Target, natural cytotoxicity triggering receptor 3 from Anura: MRGLALLLLLGALRGCLLQNIRVSQIPAVSATEGSTVTLQCHYTLSSTEKGTAGWYRWYRHVLGGPEVSNDSGNFMGRVSRAFQNEFINNRSASIQLHRVQISDTGMFICEVTLEPNPQGHGNGTFLTVTADVTES

Starting minibinder: SPAEEAFSAILELLRRILRILEGPEETEAFIRRHEELFREIAENPEKAEKALEYLEGVLRLAQKGKPTANEAKDAIVEMLSAIAAEN

Structure prediction before any mutation:
Amino acid sequence: MRGLALLLLLGALRGCLLQNIRVSQIPAVSATEGSTVTLQCHYTLSSTEKGTAGWYRWYRHVLGGPEVSNDSGNFMGRVSRAFQNEFINNRSASIQLHRVQISDTGMFICEVTLEPNPQGHGNGTFLTVTADVTES
Amino acid sequence: SPAEEAFSAILELLRRILRILEGPEETEAFIRRHEELFREIAENPEKAEKALEYLEGVLRLAQKGKPTANEAKDAIVEMLSAIAAEN
Repeated sequence: MRGLALLLLLGALRGCLLQNIRVSQIPAVSATEGSTVTLQCHYTLSSTEKGTAGWYRWYRHVLGGPEVSNDSGNFMGRVSRAFQNEFINNRSASIQLHRVQISDTGMFICEVTLEPNPQGHGNGTFLTVTADVTES
Repeated sequence: SPAEEAFSAILELLRRILRILEGPEETEAFIRRHEELFREIAENPEKAEKALEYLEGVLRLAQKGKPTANEAKDAIVEMLSAIAAEN
């Protein structure tokens, strides 16, 4: 029992330890009103084996908050996303937010889900949007 | 034939994925809309293997209730289009 139980426990721990994810976001970015800003998000895996499938989401304010989507909500028509092959192969979950507004100022959180496991999120990017001050 | 077997396997996975996330009529409409893409992939054994591996991953995530139907469909088209375009 002890030897077999230890073997099963080590096998279970090995499964958990084979794939960890770190999601990295730039902590702060600034943009002028009306411009396009890149919200950078990349992930790394603890092993050289890449995920086979997955997707990513961006949230306003807090993880699980309002989703940043091109298809609906306050950002409709203003979001460009890294394509699925860039996400899986190049580990990019970055988005571009177009025609930024002062009201876009705030926190943006990137969440990554992969198969097989894992799931993770970044620490957030605070976007500051300022008025366009045109020089004379 | 290997290409016909690969094509059938791709369609089976697509049906399993999308029947979880939406209805059968929407599933068949998606398959019909992108049929040329799936046939092109099926003709190349290396591309077919990559596509099947990807779709199996999407199926496992769909079984966990993770994607919406639109998320899965967009992801499938984007990835399989990239696989088809490989040299």

All structures and binding effects described here are predicted by computation, not measured.

## Design 1

What does reversing a charge on the binder's fourth helix with E78K do?

Prediction: The design scores far below the start. Binder E78 lies against target F83 and Q84 and hydrogen-bonds to the Q84 backbone. With lysine, no reliable binding pose emerges, perhaps because it cannot reproduce that bond.

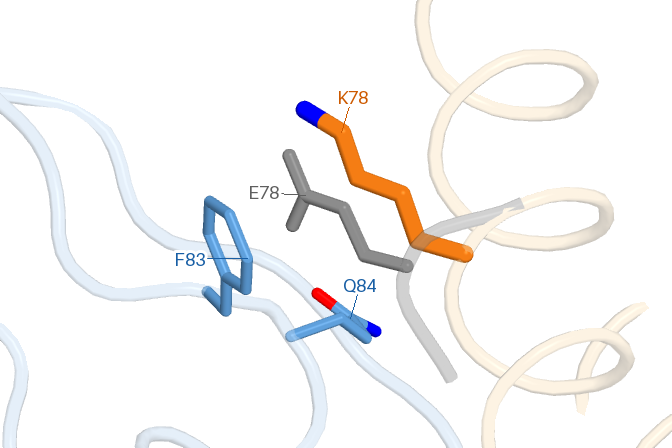
E78K, with the old side chain gray, the new one orange, and target F83 and Q84 blue. Throughout, dashed lines are the polar contacts of just the one model drawn; the text goes by what most predictions agree on, which may be fewer bonds.

## Design 2

Can arginine stand in for tyrosine on helix 3, as Y54R?

Prediction: The change is predicted to be severely damaging. Binder Y54 rests on target A53 and Q84, hydrogen-bonding to the latter. The variant has no dependable placement, suggesting that a flexible, charged chain substitutes poorly for tyrosine.

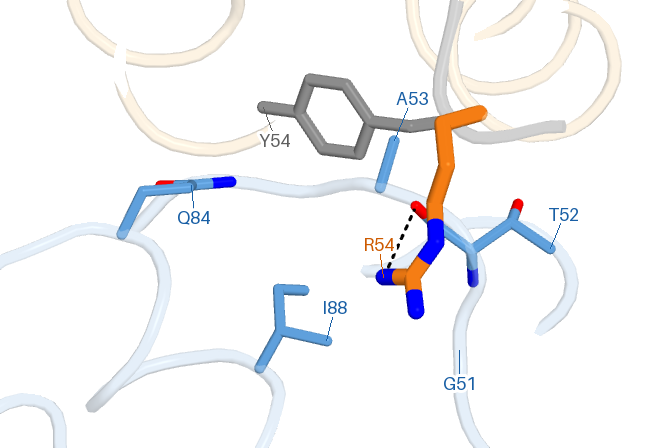
Y54R beside target A53, Q84 and I88.

## Design 3

What if two helix 3 residues grow, through G57R+L61Y?

Prediction: This scores far below the start. Binder G57 grazes target T52, A53 and E115, while binder L61 nestles against target A53, W55 and E115. Crowding may explain why no convincing complex forms, though either change could be responsible.

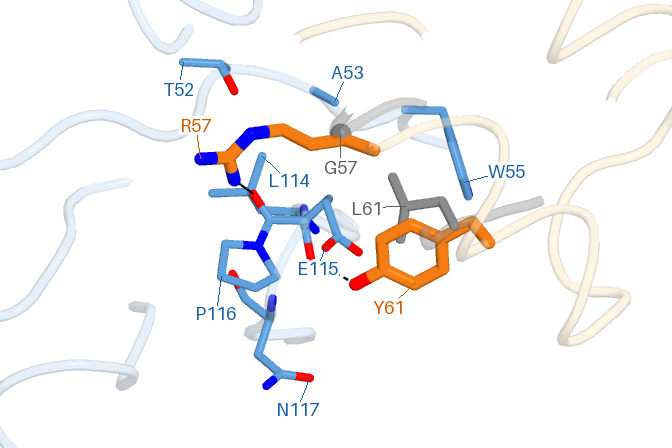
G57R+L61Y among target T52, A53, W55 and E115.

## Design 4

How does R60H+E71K+A82V, spanning helices 3 and 4, fare?

Prediction: The combination is predicted to be highly damaging. In the start, binder R60 and E71 form salt bridges with target E115 and R57 respectively, and binder A82 touches target N85. The pose becomes uncertain, plausibly because histidine is mostly neutral and lysine would repel target R57.

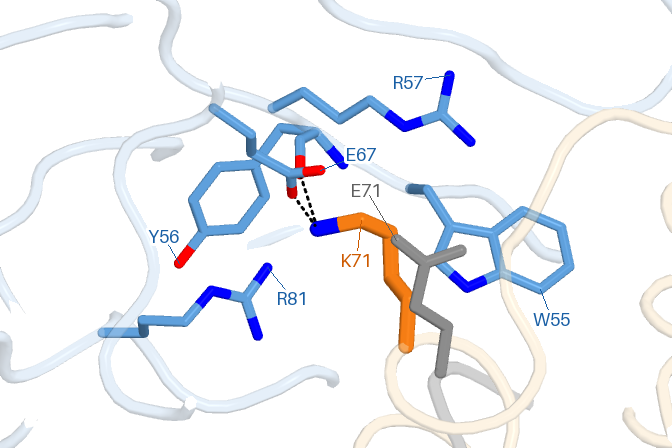
E71K near target W55, R57 and E67.

## Design 5

Glutamine can form hydrogen bonds, so what happens with Y54Q?

Prediction: It scores far below the start. No trustworthy pose replaces the one in which binder Y54 meets target A53 and Q84. Glutamine probably lacks the reach and shape of tyrosine.

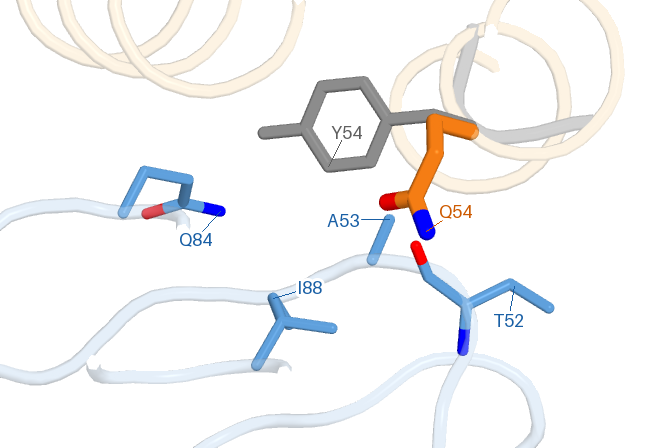
Y54Q laid onto the earlier pose, with target A53 and Q84.

## Design 6

Does the charge reversal E53R on helix 3 matter?

Prediction: It is predicted to be tolerated, scoring about level with the start, and is not kept. Binder E53 leans on target T52, which arginine only brushes. Neither forms a salt bridge with the target, which may explain the indifference to charge.

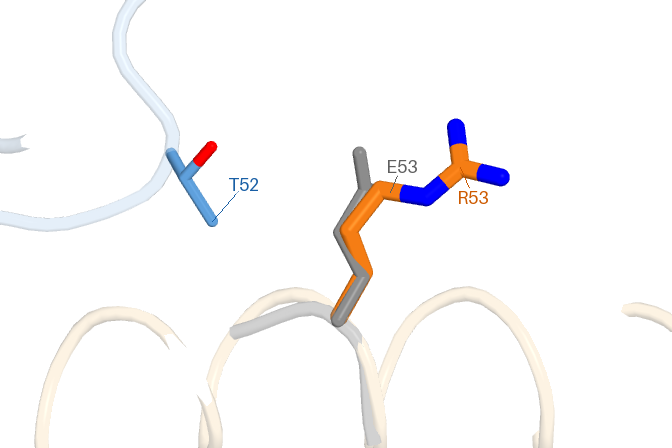
E53R next to target T52.

## Design 7

What comes of adding hydrophobic bulk to helix 4 with A75V?

Prediction: The design scores below the start. Both alanine and valine sit against target Q84, so the contacts alone do not explain the drop. A branched side chain may fit less comfortably here.

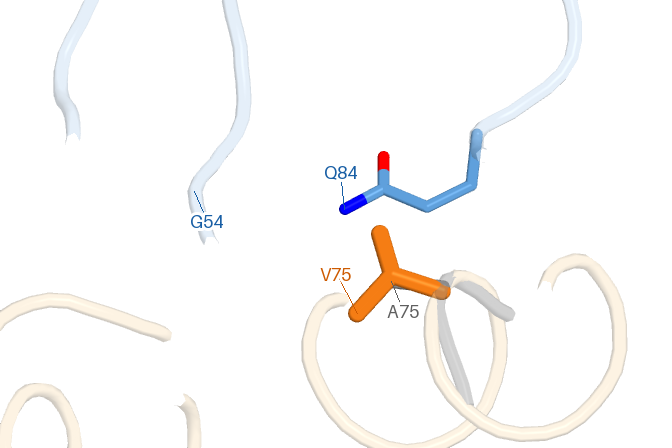
A75V with target G54 and Q84.

## Design 8

What if R60L+A75K removes one positive charge and adds another?

Prediction: The pair is predicted to be very damaging. Leucine cannot keep binder R60's salt bridge to target E115, and lysine may crowd the spot where binder A75 meets target Q84. Either could account for the lack of a settled pose.

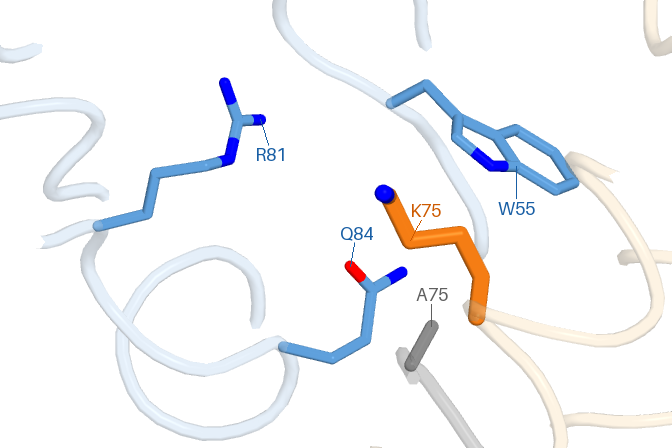
A75K near target W55, R81 and Q84.

## Design 9

What follows when Y54F removes only a hydroxyl?

Prediction: The variant scores far below the start. The ring that lay on target A53 and Q84 remains, yet the binder cannot be placed reliably. This suggests that the hydroxyl matters, possibly through its hydrogen bond to target Q84.

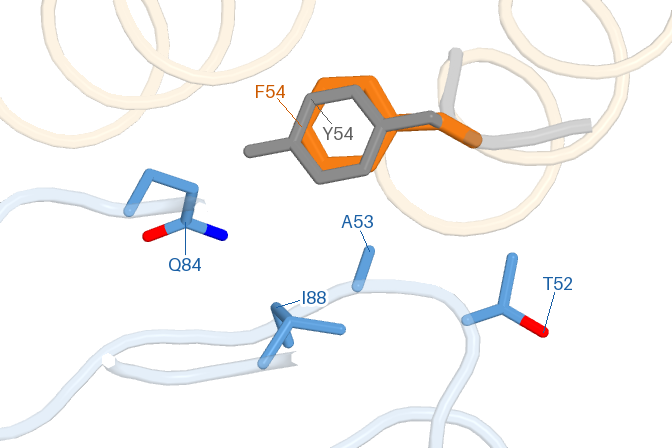
Y54F beside target A53 and Q84.

## Design 10

How does that change behave in company, as Y54F+L61V+M79Q?

Prediction: The trio is predicted to be strongly damaging. Besides losing the hydroxyl, it shortens binder L61 and puts a polar group where binder M79 covers target Q84, N85 and I88. No clear pose results, but Y54F does that alone, so the others' effects are unknown.

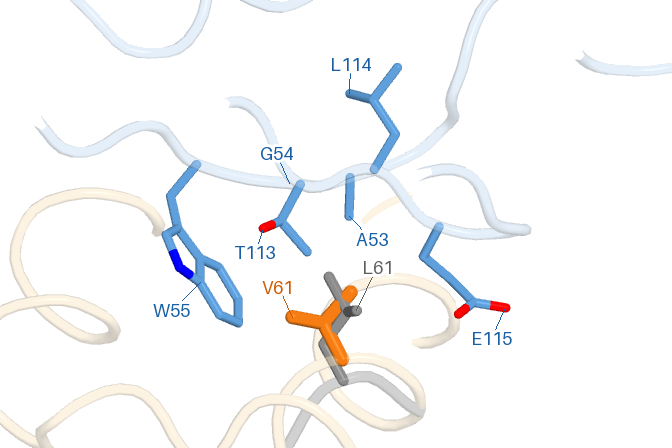
L61V overlaid on the earlier pose, near target A53, W55 and E115.

## Design 11

What does K66Y+P67I+A75S, altering the binder's loop and helix 4, bring?

Prediction: It scores above the start and becomes the best design so far. Binder Y66 keeps the backbone hydrogen bond to target R57 and trades contact with target W55 for T113. Binder I67 lies on target W55 as proline did, while binder S75 adds contact with that ring and a hydrogen bond to target Q84.

Elsewhere, binder D74 reaches target W55, and binder Y54 shifts its packing from target Q84 to T52. A better fit around the tryptophan may help, but no single change can take the credit.

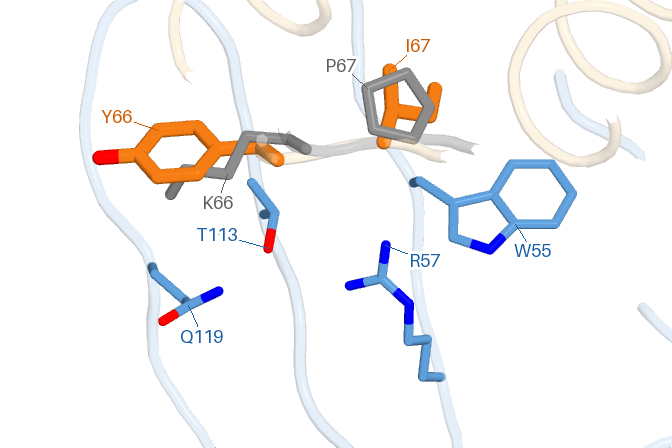
K66Y+P67I with target W55, R57 and T113.

## Design 12

With those three changes carried forward, what does L61V do?

Prediction: It scores far below the best design so far. Binder L61 fits against target A53, G54 and E115, and with valine the pose is unresolved. Valine is also hydrophobic, so leucine's length and shape seem to count.

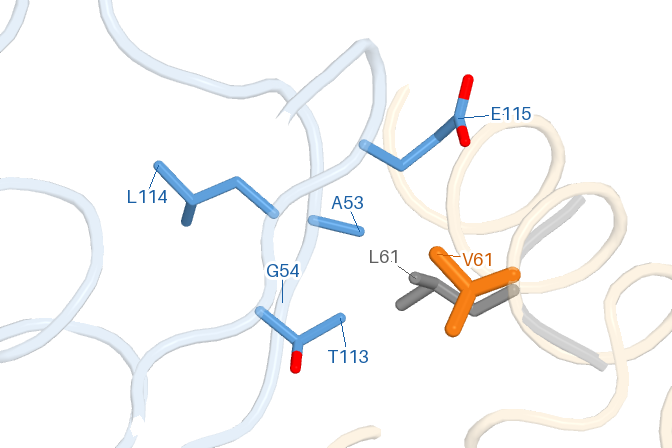
L61V set onto the earlier pose, beside target A53, G54 and E115.

## Design 13

What happens when S75A restores the original alanine?

Prediction: The reversal is predicted to be advantageous and is kept. Binder A75 still touches target W55 and Q84, without serine's hydrogen bond. Binder Y54 and D74 also lose their packing on target T52 and W55 respectively. These losses do not explain the gain, though alanine's stronger helix preference might.

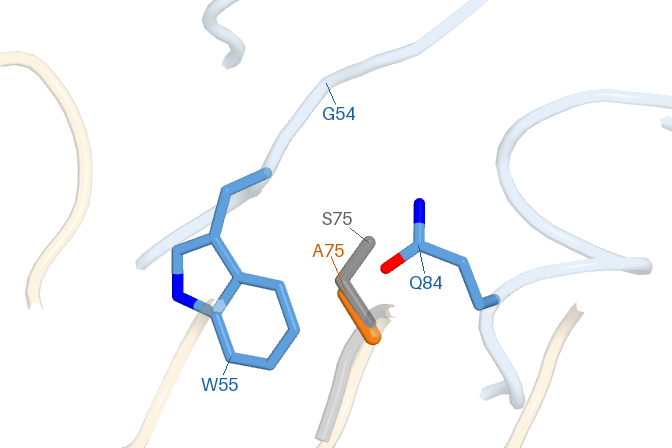
S75A among target G54, W55 and Q84.

## Design 14

What if Y54N+D74Y takes a tyrosine from helix 3 and puts one on helix 4?

Prediction: The result scores far below the best design so far. No credible pose appears, although a like-charge pairing between binder D74 and target D71 is removed. Losing binder Y54's fit on target A53 and Q84 is a likely cause, given earlier replacements, but D74Y is not tested alone.

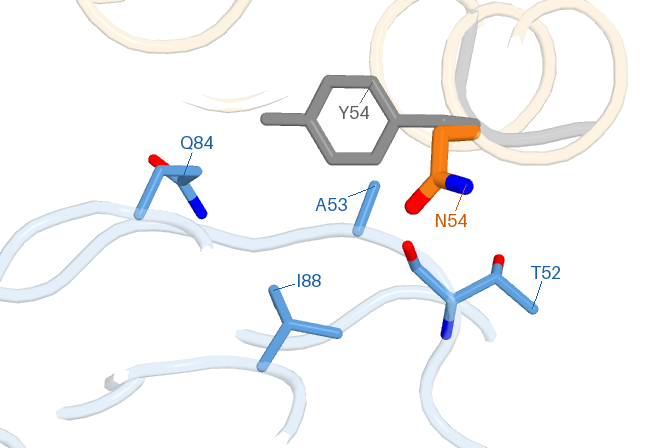
Y54N superimposed on the earlier pose, with target A53 and Q84.

## Design 15

How does a more acidic helix 4 perform, with A75E+V77L+A82E?

Prediction: The set is predicted to be severely damaging. Glutamates replace binder A75, against target W55 and Q84, and binder A82, against target N85; binder V77 has no consistent target contact. Bulk and charge at close quarters may be why no firm pose is found.

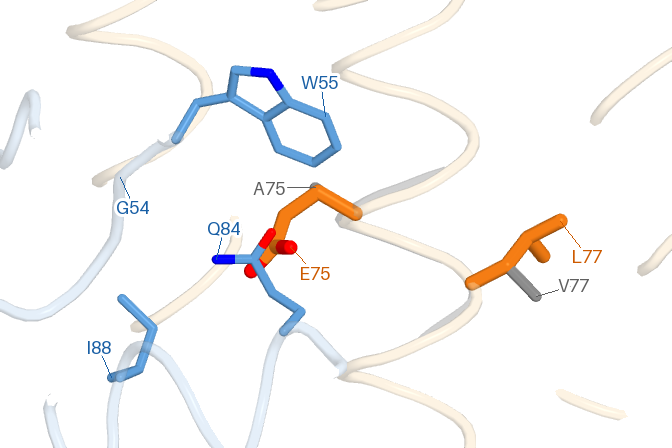
A75E+V77L laid onto the earlier pose, near target W55, Q84 and I88.

## Design 16

What do two neutral polar residues, L61Q+E71T, make of the interface?

Prediction: This scores far below the best design so far. Binder E71 pairs with target R57 and both touches and hydrogen-bonds to target W55, a reach threonine probably lacks. Glutamine also makes binder L61's site polar. The pose is uncertain, and the two effects cannot be separated.

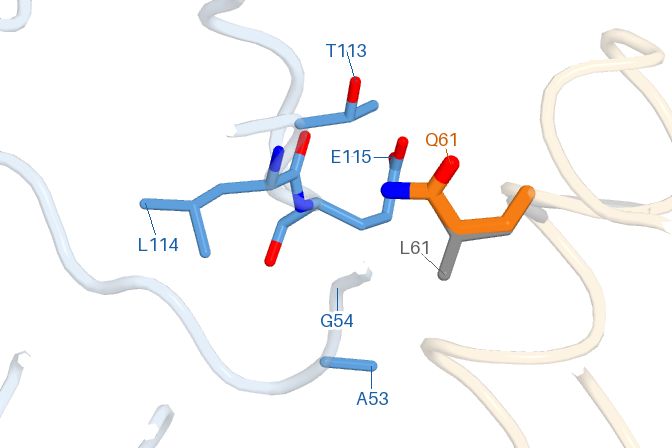
L61Q overlaid on the earlier pose, with target A53, G54 and E115.

## Design 17

What results when Y66K+D74T restores the loop's lysine and removes an acid?

Prediction: The pair is predicted to be advantageous and is kept. Binder K66 gives up tyrosine's contacts with target N117 but retains the backbone hydrogen bond to target R57 and contact with T113. Binder T74 settles on target W55 and removes a negative charge near target D71. That could explain the gain, though neither change is isolated.

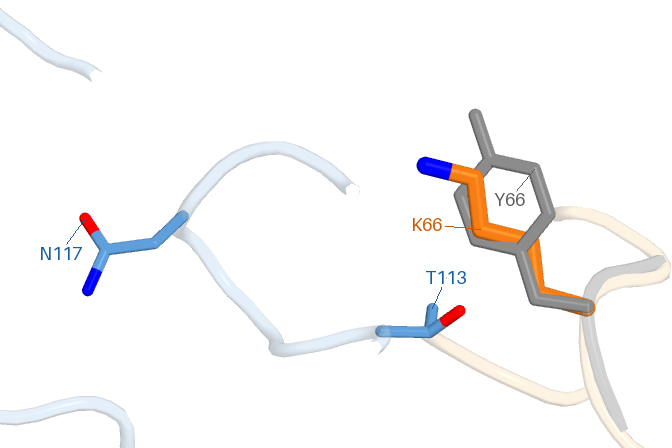
Y66K beside target T113 and N117.

## What the target wants

Design 17 is the best overall. It scores far above the start, from which it differs only by P67I+D74T.

Final sequence: SPAEEAFSAILELLRRILRILEGPEETEAFIRRHEELFREIAENPEKAEKALEYLEGVLRLAQKGKITANEAKTAIVEMLSAIAAEN

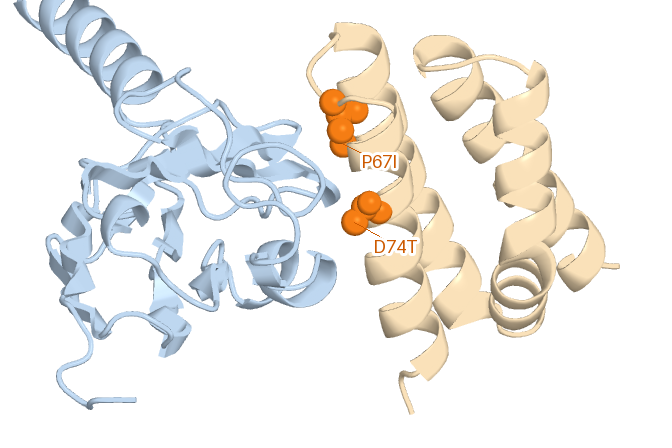
The final complex, with the target pale blue, the binder pale orange and side chains that differ from the start as orange spheres.

On the binder's helix 3, the predictions favor tyrosine at 54, with both ring and hydroxyl, against target A53 and Q84, and leucine at 61, against target A53, G54 and E115. On helix 4, they prefer a small alanine at 75 to serine or valine. Around target W55, they favor hydrophobic isoleucine at binder position 67 together with uncharged threonine at 74.

The best modelled interface also keeps binder E78 on the backbone of target Q84, binder M79 and A82 against target N85, and salt bridges from binder R60 and K64 to target E115 and from binder E71 to target R57. Of these binder residues, only E78 is tested alone. Binder position 53 appears to accept either charge.

The predictions argue against replacing binder Y54, shortening L61 or reversing the charge of E78. Less certainly, since these changes come in groups, they disfavor breaking the salt bridges or putting long, charged side chains at binder positions 57 and 75.